Substitutions in a nanobody designed against a bacterial calcineurin

The target is a bacterial calcineurin, or possibly one domain of it.

Target sequence: MTYVISDLHGYPLEKLKKLLKKATFSSDDFLYILGDIIDRNGDGGVEILLWLLEQVNVQLILGNHEAMLLSCDFVFDEITEDSINAISSEKIELLNNYMLNGGNATLKALRNLPKNTQQDILDYLRDCPLYEAVTASEKDFILVHSGFNNFNKNKKIRDYSSDDLLWARPELDDKYYDDITTVFGHTPTFSYGEEYKGKIIKTSTWIDIDCGAAYGNEPILLRLDDYKEFKLQL

Starting nanobody, numbered sequentially and not by an antibody scheme: QVQLQESGGGLVQPGGSLRLSCAASGFDFRFVIMSWVRQAPGEGREWVSSIRWRSGSIYYADSVKGRFTIARDNVKNTLYLLMDSLKSDDTAVYYCARSDLMDFDYSWGQGTQVTVSS

Modelled complex:
Amino acid sequence: MTYVISDLHGYPLEKLKKLLKKATFSSDDFLYILGDIIDRNGDGGVEILLWLLEQVNVQLILGNHEAMLLSCDFVFDEITEDSINAISSEKIELLNNYMLNGGNATLKALRNLPKNTQQDILDYLRDCPLYEAVTASEKDFILVHSGFNNFNKNKKIRDYSSDDLLWARPELDDKYYDDITTVFGHTPTFSYGEEYKGKIIKTSTWIDIDCGAAYGNEPILLRLDDYKEFKLQL
Amino acid sequence: QVQLQESGGGLVQPGGSLRLSCAASGFDFRFVIMSWVRQAPGEGREWVSSIRWRSGSIYYADSVKGRFTIARDNVKNTLYLLMDSLKSDDTAVYYCARSDLMDFDYSWGQGTQVTVSS
């Protein structure tokens, strides 16, 4: 069966494993994580990233927080007076904006790893797709981090920019493709109204699964085959 | 322990000037970038300017280039932001922030209010 979860932002790996066990997730199943594993909380999601390196049936779809980390990968080069003085103004702006978005948690945890392990993680992230098309029980889904900026039903998904796929914030009444359901996170569902706090939002064309784990809510694991939801009790 | 104390904010007319100060102590400055960050009401925090403490290398956001000047006093360990040609959209709380590139510690002070209005 096919499962999705999103926007874990440093959620403990131990709790993610308990949630998967509650759902009877096995080696015959597949999990897609719709981005934003890292930053903000805990160890910045680094234990989940290390776990992902060993999984054959789990795939990360790139989120905007992983893209920000990649844009700042120069901080893993050797730090000297000369290397710091050579950093461009563009890179300083990227780093400051990443730090403002909670990037220090992830960077601190990565700094403590062996250099080869740091590079293995960065290479894994560089290879992550921006979207995937999947079929679960004869239903078709597009998995993407945030939805689509500048949506056009006649535009092929491969023709969107990375920013259009990473930074979208749809309105409740927005419509996407008719014949395929778009699944995404990035915009916490409580941002559409208090009645949505801790809940998935499903429309005729899309599903928002970001229940605000970064803000203290428990994430929901969704099984696409039957739309069954799984959640830990605190 | 890290201490960052901003001062110098206030009410000023459009086109006016202010000087912000940040007294900094309690850390090793060797690999530190000091920054000014601002937050307008109802908005996220926005990077304004940075200085590499030891070398004096200086960086500005495009929105403030030519109007703001970042400076430091190595003797008093004080960071400055000299703001000229102030506009209403410069109205924000201004924070002094410290980034350590060796261990990625990130901290900021309590902020100082700048209000630009006629």

All structures and binding effects described here are computed estimates that only experiments could confirm.

The first variant carries I33V in CDR1, where the binder's Ile33 only grazes target Ile92. Predicted binding is reduced, and the starting design is kept. Val33 makes no lasting contact with the target. Valine is one carbon smaller, so even the marginal reach of isoleucine may help fill the space beside target Ile92. Elsewhere, binder Phe31 loses target Thr80, and target Leu100 exchanges its contact with binder Trp108 for one with binder Tyr106.

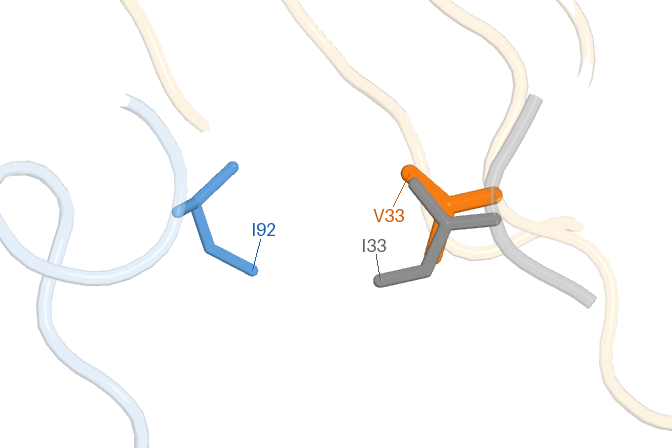
I33V beside target Ile92, with the old side chain in gray, the new one in orange and the target in blue. In every panel, a dashed line is a polar contact in that particular model; the text goes by what most predictions agree on, which may be fewer bonds.

F104D changes CDR3, where the ring of binder Phe104 lies against target Val75, Leu107, Lys108 and Arg111. This variant ranks far lower than the starting design. It cannot be placed reliably on the target, so there are no new contacts to interpret. Two aliphatic residues and the hydrocarbon stems of lysine and arginine probably form a nonpolar patch that a short, charged aspartate cannot cover, despite the positive charges nearby.

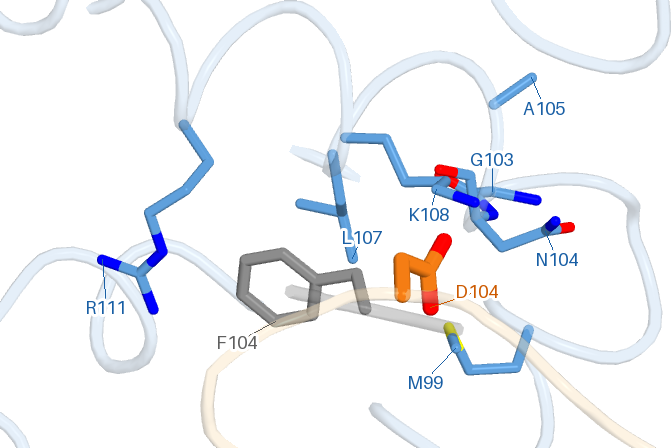
F104D overlaid on the earlier design's pose, with target residues including Leu107, Lys108 and Arg111.

F104Q replaces the same ring, on the same target patch, with a neutral amide. Predicted binding is much weaker, and Phe104 stays. Again no dependable binding arrangement emerges. Since glutamine is uncharged, the loss of the large hydrophobic ring explains the two results better than charge alone does.

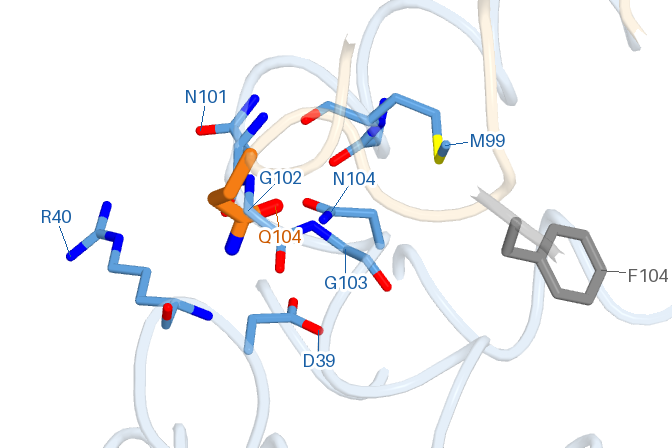
F104Q overlaid on the earlier design's pose, with target residues including Tyr98, Met99 and Asn104.

In CDR2, S57N alters a binder serine that has no consistent partner on the target. Predicted binding is greatly improved, and this becomes the best design so far. Asn57 forms a hydrogen bond to the backbone of target Asn85. The longer side chain probably spans a gap that serine cannot, adding a polar contact without giving up an existing one.

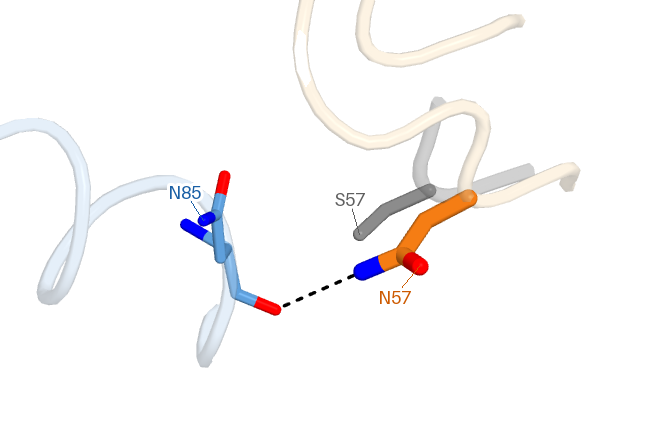
S57N beside target Asn85.

S35G/Y106D is made on that design. Binder Ser35 in CDR1 hydrogen-bonds to target Asn96, while binder Tyr106 in CDR3 rests on target Met99 and Asn104. The pair ranks far lower and is dropped. The modelled complex is too uncertain to give contacts. Glycine removes a hydrogen-bonding hydroxyl, and aspartate puts a charge where a ring covered methionine. Either could be costly, and this variant does not separate them.

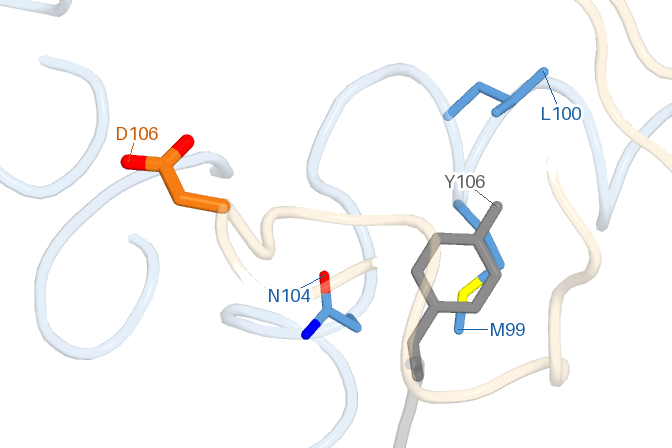
Y106D from S35G/Y106D, overlaid on the earlier design's pose with target Met99, Leu100 and Asn104.

S99I changes a CDR3 serine that makes only glancing contact with target Met99. Predicted binding is stronger, so the substitution joins S57N in the best design so far. Binder Ile99 sits against target Leu95, Asn96 and Met99, and binder Tyr106 picks up target Leu100. A branched hydrophobic side chain likely fills space along this target helix that serine leaves open.

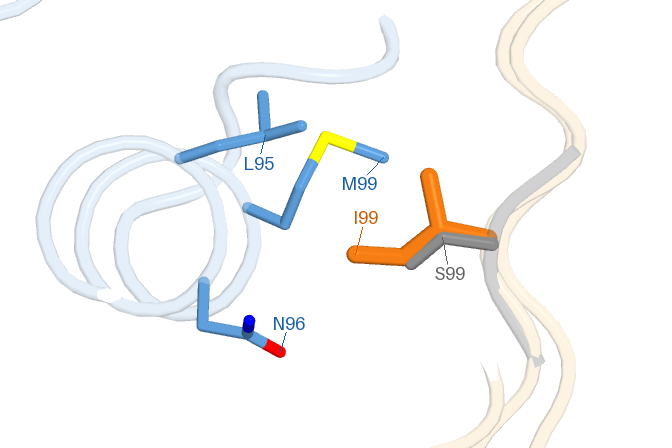
S99I with target Leu95, Asn96 and Met99.

F104P returns to the binder phenylalanine that covers target Val75, Leu107, Lys108 and Arg111. The variant ranks lower than the best design so far and is not kept. Pro104 holds the last three contacts but misses target Val75, while binder Leu101 gains target Ile79. Proline's compact nonpolar ring seems to replace only part of the aromatic surface, and it may also constrain the loop.

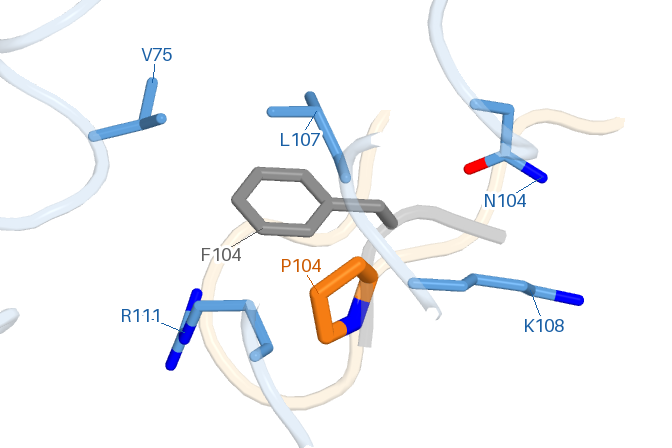
F104P with target Val75, Asn104, Leu107, Lys108 and Arg111.

Y106K replaces the binder tyrosine that now touches target Met99, Leu100 and Asn104. Predicted binding is reduced, so Tyr106 is retained. Lys106 keeps only target Asn104, and the backbone hydrogen bond from binder Met102 to target Arg111 also disappears. A flexible, charged chain is probably a poor substitute for a broad ring over methionine and leucine. That reading also fits the earlier pair containing Y106D.

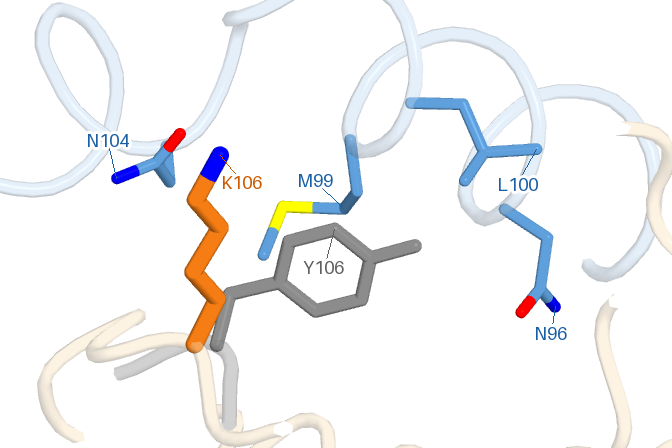
Y106K with target Asn96, Met99, Leu100 and Asn104.

M102L alters a CDR3 methionine whose side chain meets target Ile79 and whose backbone hydrogen-bonds to target Arg111. Predicted binding is essentially unchanged, and Met102 stays. Leu102 makes both contacts. This is plausible because the two side chains are similar in bulk and hydrophobicity, and the hydrogen bond uses main-chain atoms that they share.

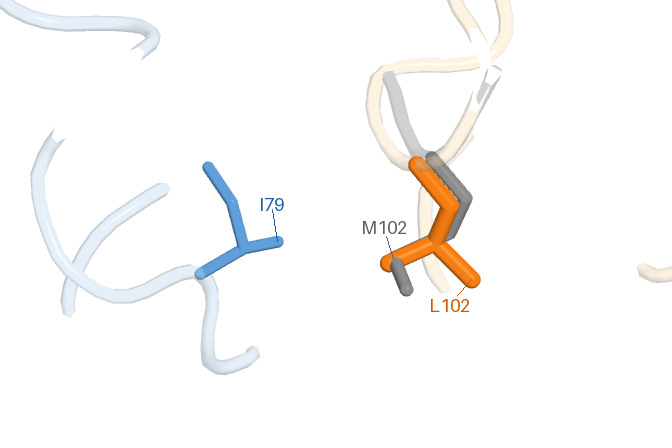
M102L beside target Ile79.

R52I/S55V changes two CDR2 residues: binder Arg52, which leans on target Ile84, and binder Ser55, which hydrogen-bonds to target Asn85. This variant ranks higher, and both substitutions are carried forward. Ile52 contacts target Ile84 and Ile92, and Val55 fits against target Ile84 and Asn85. Binder Asn57 gains a further hydrogen bond to target Asn85, and binder Tyr59 gains one to the backbone of target Ile87, although binder Leu101 loses target Ile84. Branched nonpolar side chains likely suit the target's isoleucines and may settle the neighboring polar groups, but neither substitution can be credited alone.

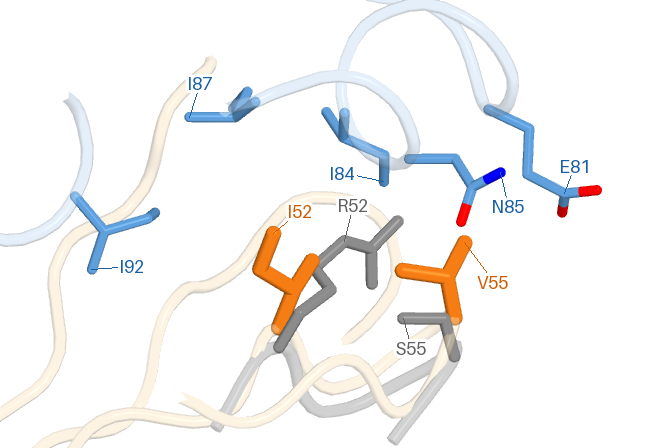
R52I/S55V with target Glu81, Ile84, Asn85, Ile87 and Ile92.

F31T/Y59L replaces two aromatic residues. Binder Phe31 in CDR1 covers target Ile79, Thr80 and Ile84, and binder Tyr59 in CDR2 lies on target Ser89 and Ile92 while bonding to the Ile87 backbone. Predicted binding is weaker, and neither substitution is adopted. Thr31 only brushes target Ile84, and Leu59 keeps the packing but not the hydrogen bond. Binder Ile52 and Val55 both lose target Ile84, while binder Ile99 regains a contact with target Leu95 that comes and goes. Poorer coverage around target Ile84 is a likely cause, though the two effects are mixed here.

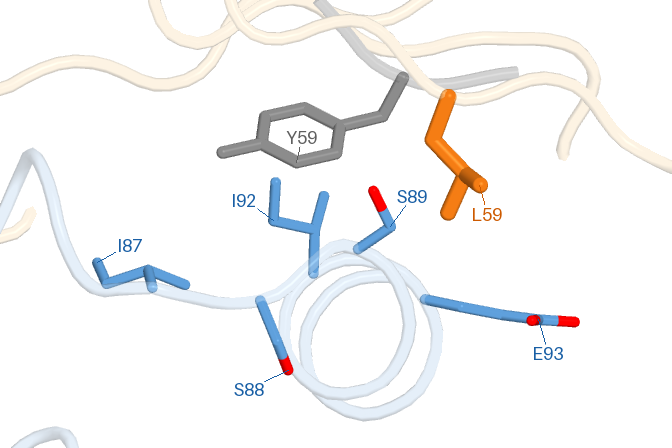
Y59L from F31T/Y59L, with target Ile87, Ser88, Ser89, Ile92 and Glu93.

R54I/M102L changes binder Arg54 in CDR2, which lies against target Glu81 and forms a salt bridge with it, along with binder Met102, the partner of target Ile79 and Arg111. The variant ranks about level with the best design so far, which stands. Ile54 still touches target Glu81 without the charge pairing, binder Phe31 now touches it too, and Leu102 preserves the methionine's contacts. The salt bridge may contribute little, or the added packing may offset its loss.

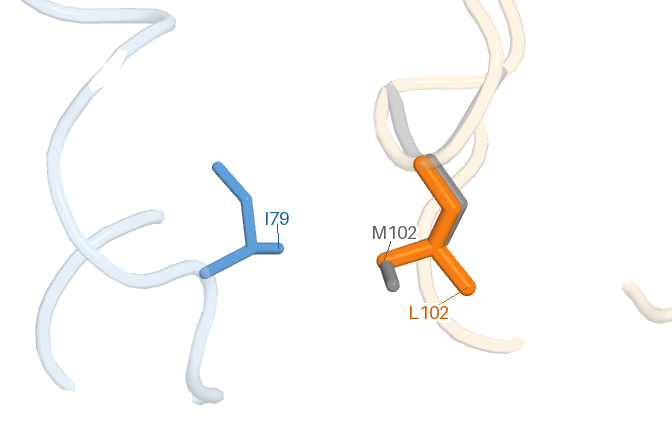
M102L from R54I/M102L, beside target Ile79.

Y59T, made alone, replaces the binder tyrosine that contacts target Ser89, Ile92 and the Ile87 backbone. There is little change in predicted binding, and Tyr59 is kept. Thr59 retains the packing and loses the hydrogen bond, while binder Ile33 comes into contact with target Ile92. The ring and its hydrogen bond thus appear dispensable. This points toward F31T as the costly half of F31T/Y59L, although leucine and threonine need not behave alike at position 59.

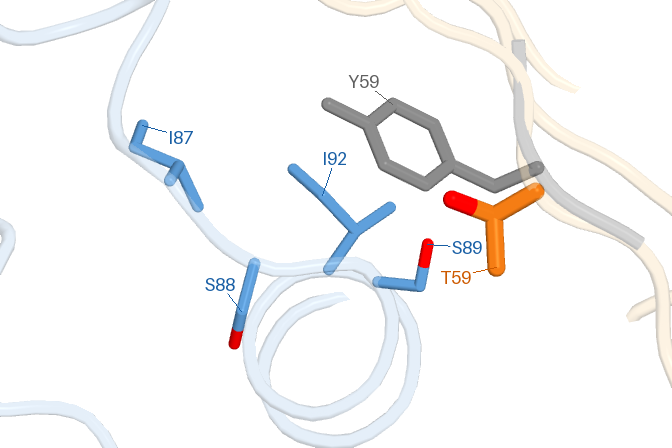
Y59T with target Ile87, Ser88, Ser89 and Ile92.

R54I by itself removes the binder arginine paired with target Glu81. Predicted binding is about the same, and the substitution is not carried forward. As in R54I/M102L, binder Ile54 and Phe31 both touch target Glu81. With each substitution now neutral alone, that pair is unlikely to conceal a gain cancelled by a loss. Salt bridges often yield little net benefit because both charges are already well hydrated when apart.

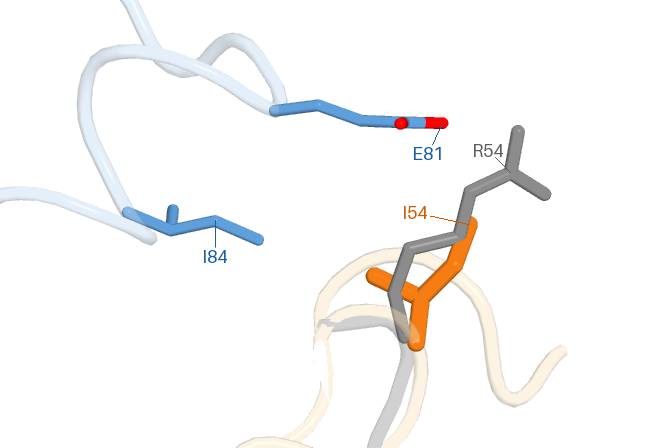
R54I with target Glu81 and Ile84.

The best design overall carries R52I/S55V/S57N/S99I. Its predicted binding is much stronger than that of the starting design, and its interface is modelled with confidence.

Final sequence: QVQLQESGGGLVQPGGSLRLSCAASGFDFRFVIMSWVRQAPGEGREWVSSIIWRVGNIYYADSVKGRFTIARDNVKNTLYLLMDSLKSDDTAVYYCARIDLMDFDYSWGQGTQVTVSS

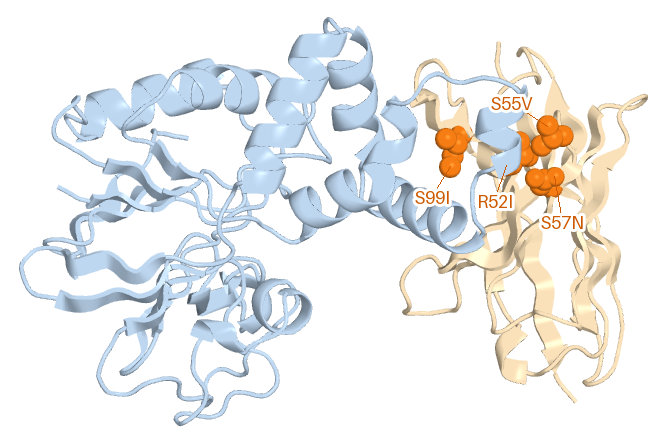
The whole final complex, with the target in pale blue, the binder in pale orange and the R52I/S55V/S57N/S99I side chains as orange spheres.

Against this target, the predictions favor broad nonpolar coverage by CDR3. They prefer binder Phe104 over target Val75, Leu107, Lys108 and Arg111, binder Tyr106 over target Met99 and Asn104, and a branched hydrophobic residue at binder position 99 against target Asn96 and Met99. In CDR2 they favor Asn57, whose amide reaches the backbone of target Asn85 and gives the largest predicted gain, together with the Ile52 and Val55 pair around target Ile84. Binder Phe31 probably helps cover the same patch. The hydrogen bonds from binder Ser35 and Ser50 to target Asn96, the salt bridge from binder Asp105 to target Lys108 and the framework contacts on target Glu93, Asn96 and Leu100 are present in the final model, but no variant tests them individually.

Binder positions 54, 59 and 102 offer some freedom, accepting isoleucine, threonine and leucine respectively with little predicted change. The predictions argue against shortening binder Ile33, placing lysine at 106, or making the S35G/Y106D and F31T/Y59L pairs. They also disfavor every tested replacement of binder Phe104, most strongly the charged and polar ones.